Mutating a minibinder against a bacterial cytochrome c

Target, cytochrome c from a Deltaproteobacteria bacterium: MRRVLPLVLVAACNTSTGAGSSVDGADLYAKFCAPCHGVAGKPDATMIARLGVRDLTSPELRARITPALIDYQIRAGSQNKLMPSFAGAFTDEQIKAIAEYVASPKFLAR

Starting minibinder, 86 residues: GEEGEISEEIREEIERRKEFLQKEFKEDIKKVPKGEAKLAKKKFQKKLKAFYEEAAKAGGNKIKVFMEFMKAIMEIDKLIPKKYLQ

Folding the sequences together gives this model.
């Protein structure tokens, strides 16, 4: 009868504005970051050419990558705004989870 | 917004993305022979309209707006044969 209303209310309890309730960094990356950055962190040639998407596997980046660096980048977006700020679109916990995943050796391993 | 109201911030985001797509295509289409450019321009307008419509349907979901922008980038990039983009 009103099953949709109770589910909508629960789903809207200030958990997120667009990314759902997951806090699994690998899952969030695959769903929301990979279309631009590539499943393994290596962007499609079109993304590089059109948007300047950074290769997340490059030796230069990996040498200095930290969870804090990635967390900042997700929150701020890029200087030219082609990567938007995701503050408010992901919860703080979700941003932390993505940042830890991307910064981890697990991100590079298959 | 419960029914998909779009904040001014999201409207500005959509317009920024639309302007980027237009700028990119405008530069690319200059490189295309006049006879082939007409069809590419028609397809571009169709893709641009589709982007705007789908982004507006996102209901203020910033992530969905960005995902539609990504889709549009890939589709529009294919409208210009690579041989003209050297």
């Amino acid at each position: 009868m009103r099953r949709v209303l109770p589910l909508v209310l629960v789903a809207a309890c200030n958990t997120s504005t667009g990314a759902g309730s997951s806090v699994d960094g690998a899952d969030l990356y695959a769903k929301f970051c990979a279309p631009c950055h590539g499943v393994a962190g290596k962007p499609d040639a079109t993304m590089i050419a059109r948007l300047g998407v950074r290769d997340l596997t490059s030796p230069e980046l990996r040498a200095r990558i930290t969870p804090a660096l990635i967390d900042y980048q997700i929150r701020a977006g890029s200087q030219n705004k082609l990567m938007p700020s995701f503050a408010g679109a992901f919860t703080d916990e979700q941003i932390k989870a993505i940042a830890e995943y991307v910064a981890s050796p697990k991100f590079l391993a298959r | 917004g419960e029914e998909g109201e779009i904040s001014e911030e999201i409207r500005e985001e959509i317009e920024r993305r639309k302007e980027f797509l237009q700028k990119e295509f405008k530069e690319d289409i200059k490189k295309v022979p006049k006879g082939e450019a007409k069809l590419a321009k028609k397809k571009f307008q169709k893709k641009l309209k589709a982007f705007y419509e789908e982004a507006a349907k996102a209901g203020g979901n910033k992530i969905k707006v960005f995902m539609e922008f990504m889709k549009a980038i890939m589709e529009i990039d294919k409208l210009i044969p690579k041989k003209y983009l050297q």

The site combined a nonpolar patch on the target's helices (Phe32, Pro35, Cys36, Met47, Leu51) with a loop region running from Lys81 to Phe90. The target's Thr46 and Arg50 offered polar partners beside the patch. The binder met this surface with its first and third helices. All structures and outcomes here were computed, so each verdict reflects a model's reading of the interface and none is a measurement. Each mutant was built on the current lead, the best design up to that point, and compared with it.

1. K62L. The binder's Lys62, in helix 3, hydrogen-bonded to the backbone of the target's Ser85. The mutant scored level with the starting design, which remained the current lead. Leu62 could not make that bond and rested against the target's Pro84 instead, so a nonpolar contact may have compensated for the polar one.

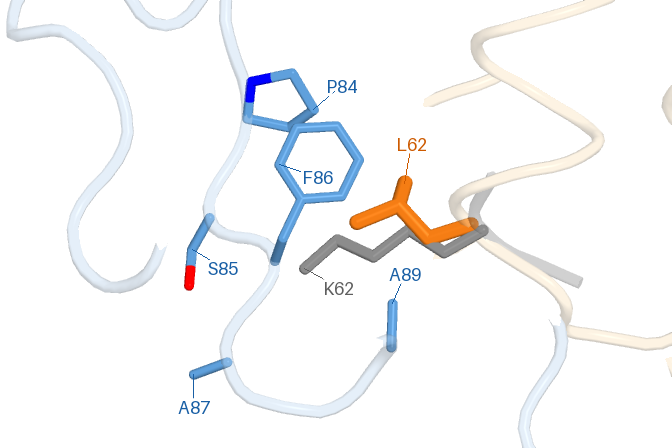
K62L near the target's Pro84, Ser85 and Phe86, with the old side chain gray, the new one orange and the target's residues blue. Only one of the repeated predictions is pictured each time, with dashes for its possible hydrogen bonds; the description keeps to bonds found in a majority of the models.

2. D77Y. Asp77, in binder helix 3, lay against the target's Thr46, hydrogen-bonded to it and formed a salt bridge with Arg50. The modelled interface held steady, and the mutation was not kept. Tyr77 covered the target's Thr46, Arg50 and Leu51, while nearby contacts shifted, with the binder's Phe69 trading Leu51 for Leu82. The ring's broader packing probably offset the lost polar bonds.

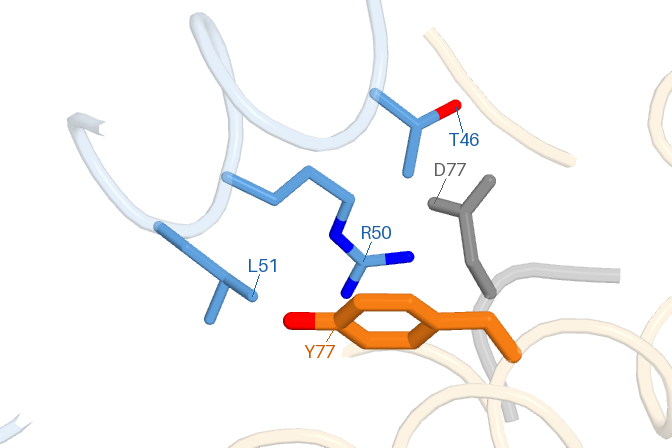
D77Y beside the target's Thr46, Arg50 and Leu51.

3. F20M. From binder helix 1, Phe20 packed against the target's Leu51 and Leu82. Methionine was predicted to impair binding severely and was discarded. The model could not place this mutant on the target with confidence. A flat, rigid ring may span the two leucines in a way that a slender, flexible chain cannot.

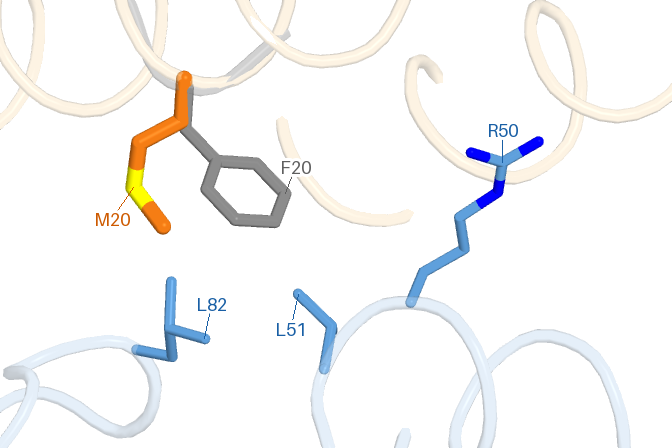
F20M, laid onto the earlier design's pose, with the target's Arg50, Leu51 and Leu82.

4. L85F. The binder's Leu85, in a loop near its C-terminus, only grazed the target's Arg50. The score was essentially unchanged, and leucine stayed. Phe85 found no consistent partner on the target, suggesting that this position lay too far out for a larger side chain to matter.

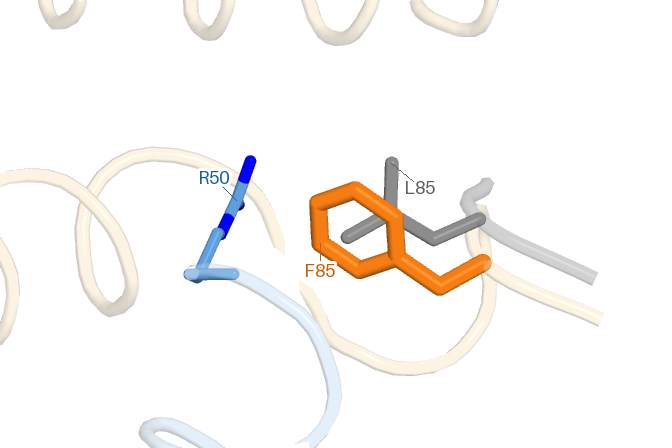
L85F with the target's Arg50.

5. I73H. Ile73, in binder helix 3, sat against the target's Met47 and Arg50. The mutant was far inferior by the score and was dropped. Its docking was too uncertain to assign new contacts. Histidine is polar and planar, and probably fitted poorly where a branched hydrocarbon had met the methionine.

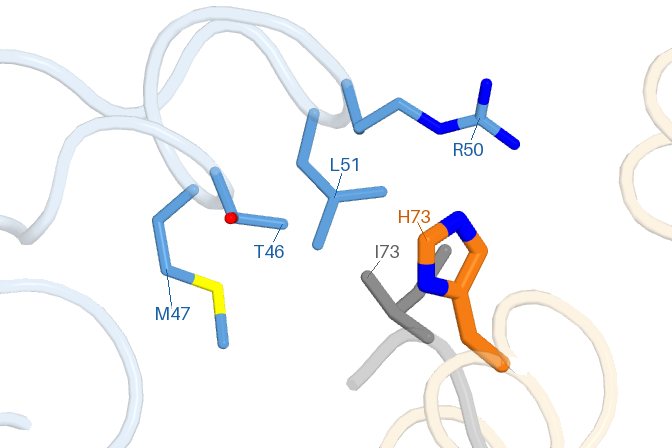
I73H among the target's Thr46, Met47, Arg50 and Leu51.

6. D28N. Asp28, in binder helix 1, formed a salt bridge with the target's Arg50. With asparagine the modelled interface deteriorated sharply, so aspartate was retained. No reliable binding geometry emerged. Asparagine keeps nearly the same shape but has no charge, which pointed to the pairing with Arg50 as the important feature. The contacts did not explain why losing the charge at position 77 had been so much better tolerated.

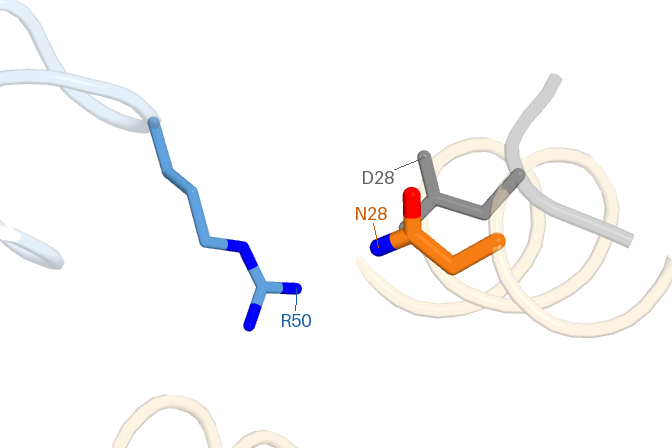
D28N opposite the target's Arg50.

7. F69Y. The ring of Phe69, in binder helix 3, touched the target's Leu51. The mutation was predicted to impair binding and was not adopted. The mutant's position on the target was uncertain. Tyrosine adds only a hydroxyl, which may have been crowded, or shielded from water without a hydrogen-bonding partner.

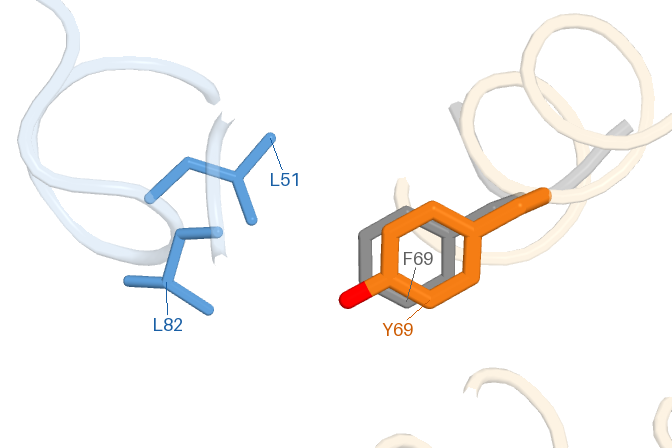
F69Y near the target's Leu51 and Leu82.

8. F20L. The binder's Phe20, lying against the target's Leu51 and Leu82, was changed this time to leucine. The mutant was inferior by the score, though less drastically than the methionine version, and was set aside. Again the model settled on no dependable arrangement. Both replacements were hydrophobic, so the position seemed to need the size or shape of the ring as well as its nonpolar character.

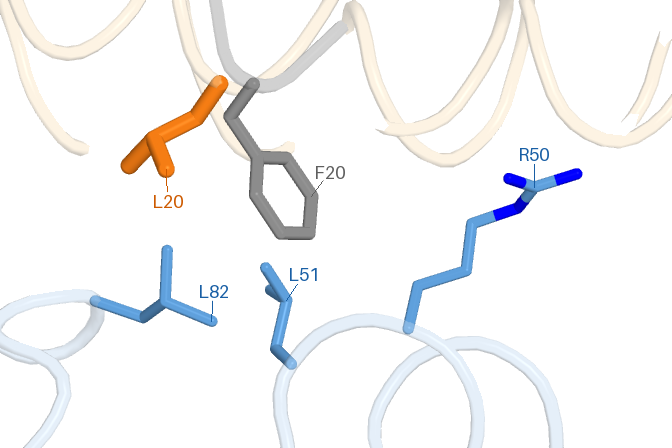
F20L with the target's Arg50, Leu51 and Leu82.

9. R16K. Arg16, in binder helix 1, leaned on the target's Lys81, bringing like charges close together. Predicted binding was about the same, and the current lead stood. Lys16 made only glancing contact with Lys81. Any relief from repulsion may have been cancelled by the loss of packing.

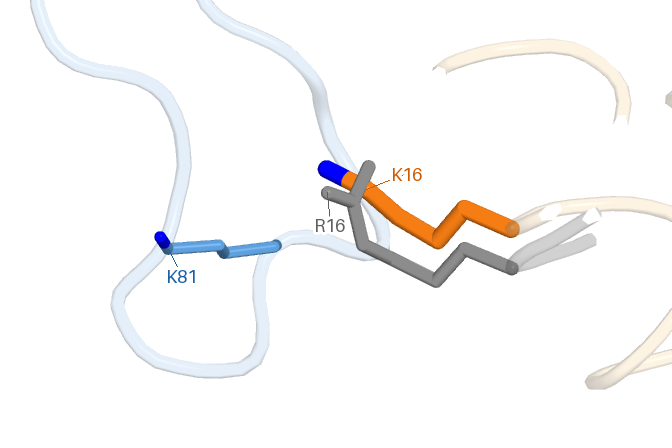
R16K next to the target's Lys81.

10. R17Y. Arg17, also in binder helix 1, hydrogen-bonded to the backbone of the target's Lys81 and Leu82 and packed against Leu82. The modelled interface neither improved nor deteriorated, and arginine stayed. Tyr17 lost the hydrogen bonds but kept the contact with Leu82, which the binder's Phe69 now reached too. Extra cover for that leucine plausibly balanced the loss.

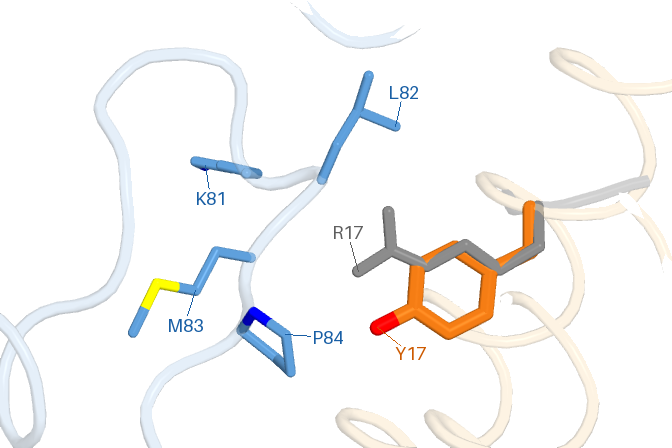
R17Y along the target's Lys81, Leu82, Met83 and Pro84.

11. R16F. The binder's Arg16, with its positive charge close to the target's Lys81, was replaced by phenylalanine. The mutant was superior by the score and became the current lead. Phe16 lay against both Lys81 and Leu82 of the target. Unlike lysine at this position, it removed the positive charge and extended the packing, and either effect could have helped. A lysine's long hydrocarbon stem can make a good surface for an aromatic ring.

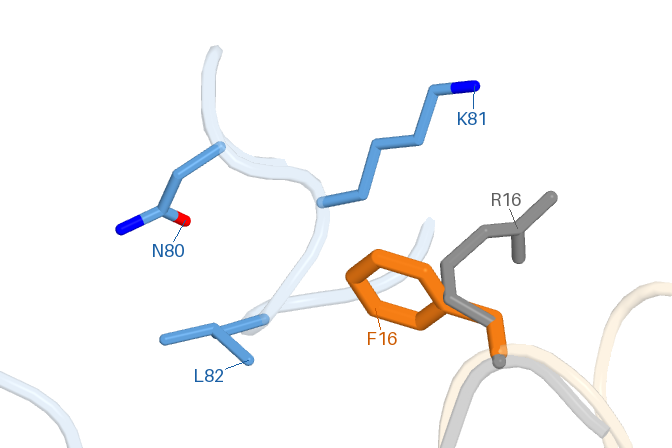
R16F beside the target's Asn80, Lys81 and Leu82.

12. M67F. In the current lead, now carrying Phe16, Met67 of binder helix 3 contacted the target's Phe32. The mutation made no appreciable difference to the score and was not carried forward. Phe67 met the same residue, and pairing the aromatic rings apparently offered nothing beyond what methionine supplied.

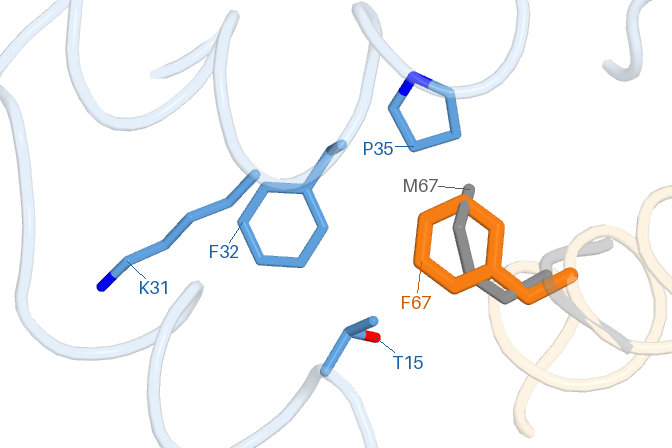
M67F near the target's Lys31, Phe32 and Pro35.

13. E24Y. Glu24, in binder helix 1, made a salt bridge with the target's Arg50. The modelled interface deteriorated, and glutamate was kept. Tyr24 packed against the target's Arg50 and Leu51 and made a hydrogen bond with Arg50 involving the backbone. However, the binder's Phe69 and Met70 lost touch with Leu51, and its Met74 with Met47. The ring seemed to win its contacts at the expense of helix 3, while also giving up a charge pair.

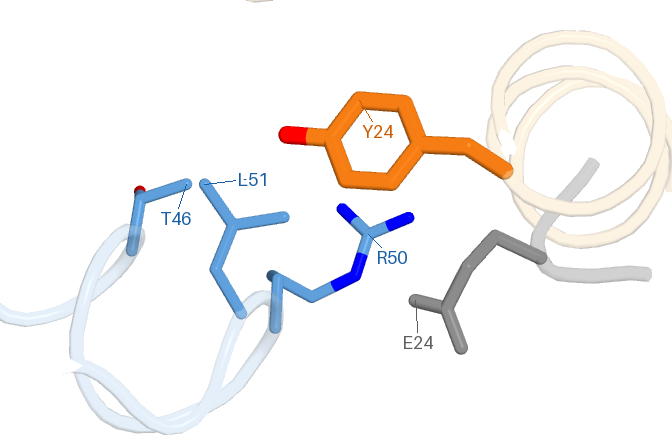
E24Y with the target's Thr46, Arg50 and Leu51.

14. M74R. Met74, in binder helix 3, rested on the target's Thr46 and Met47. Arginine was predicted to improve binding, and it joined Phe16 in the current lead. Arg74 still packed against Met47, and it also formed a salt bridge with the target's Asp44 and a hydrogen bond to the backbone of Pro35. Arginine probably suited this edge of the patch because its stem preserved nonpolar contact while its charged tip reached partners that methionine could not use.

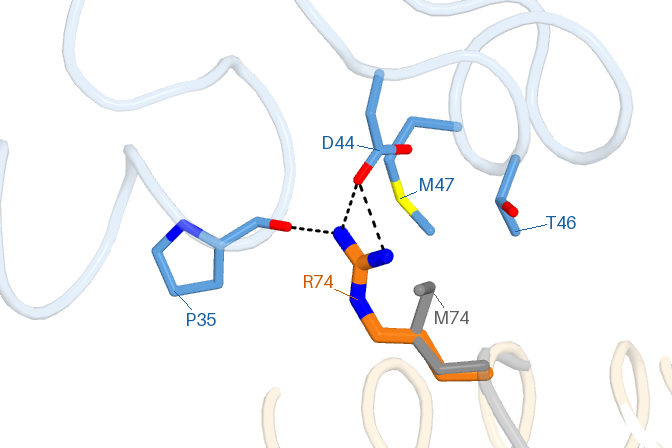
M74R among the target's Pro35, Asp44, Thr46 and Met47.

15. M70V. Met70, in binder helix 3, lay against the target's Cys36, Met47 and Leu51. The modelled interface improved, and Val70 entered the current lead alongside Phe16 and Arg74. Valine gave up Leu51, kept Cys36 and Met47, and picked up Pro35. The binder's Ile73 also regained a contact with Met47 that had lapsed in the preceding lead. The shorter side chain may have let the helix seat more snugly.

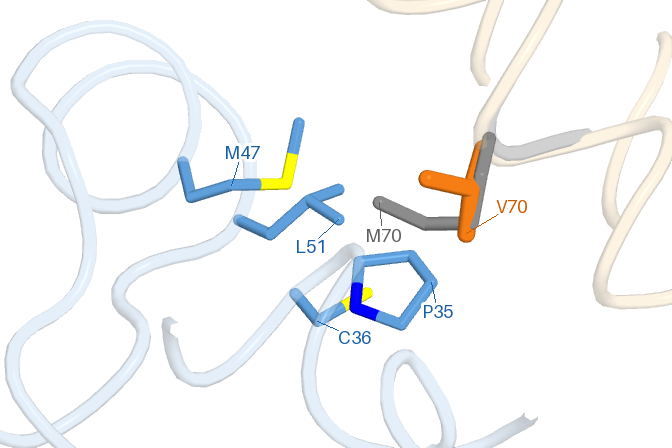
M70V facing the target's Pro35, Cys36, Met47 and Leu51.

16. N61T. Asn61, in the binder loop before helix 3, touched the target's Gly18 and hydrogen-bonded to its backbone. The mutant was comparable by the score, so asparagine remained. Thr61 kept the contact without the hydrogen bond, suggesting that this peripheral bond contributed little.

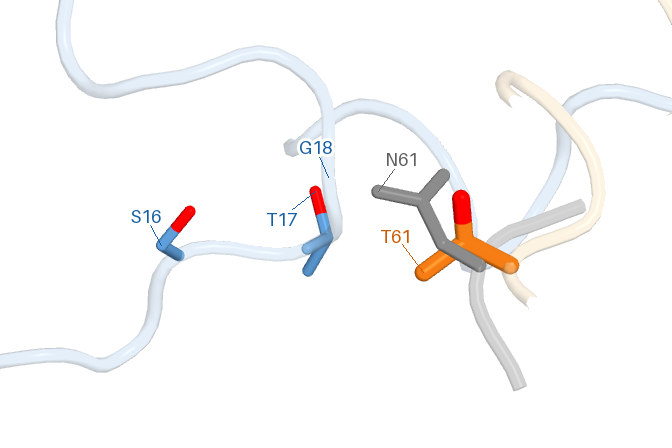
N61T beside the target's Ser16, Thr17 and Gly18.

The best design overall carried R16F/M70V/M74R. It was far superior to the starting design by the score, and its interface was predicted with confidence.

Final sequence: GEEGEISEEIREEIEFRKEFLQKEFKEDIKKVPKGEAKLAKKKFQKKLKAFYEEAAKAGGNKIKVFMEFVKAIREIDKLIPKKYLQ

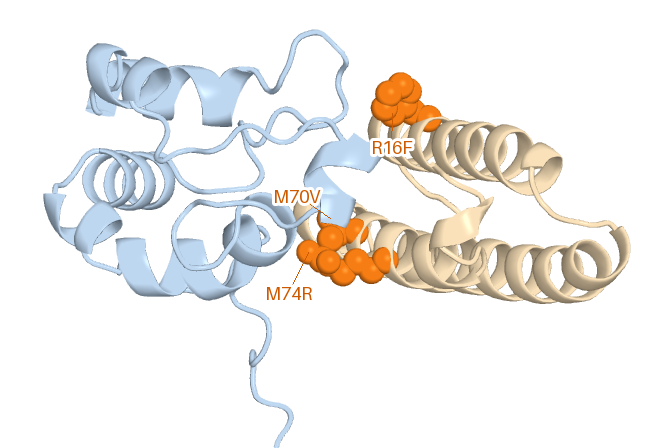
The whole final complex, with the target pale blue, the binder pale orange and the side chains that differ from the start as orange spheres.

Against this target, the predictions favored a closely fitted nonpolar core. The binder's Phe20 spanned the target's Leu51 and Leu82, with Phe69 also on Leu51 and Phe16 over Lys81 and Leu82. In binder helix 3, compact Val70 suited the target's Pro35, Cys36 and Met47, and Ile73 met Met47, Arg50 and Leu51. The binder's Ile63 and Phe66 covered the surface around the target's Phe86 throughout, though neither was mutated.

Around that core, the predictions favored complementary charges: acidic binder residues at 24 and 28 for the target's Arg50, and arginine at 74 for its Asp44. Binder positions 17, 61, 62, 67, 77 and 85 each tolerated the one replacement tried, without gain. The changes to avoid, by these predictions, were replacing the ring at 20 with methionine or leucine, adding polar groups at 69 or 73, and removing the charge at 24 or 28. Position 16, facing the target's Lys81, did better with a neutral ring than with either positive side chain.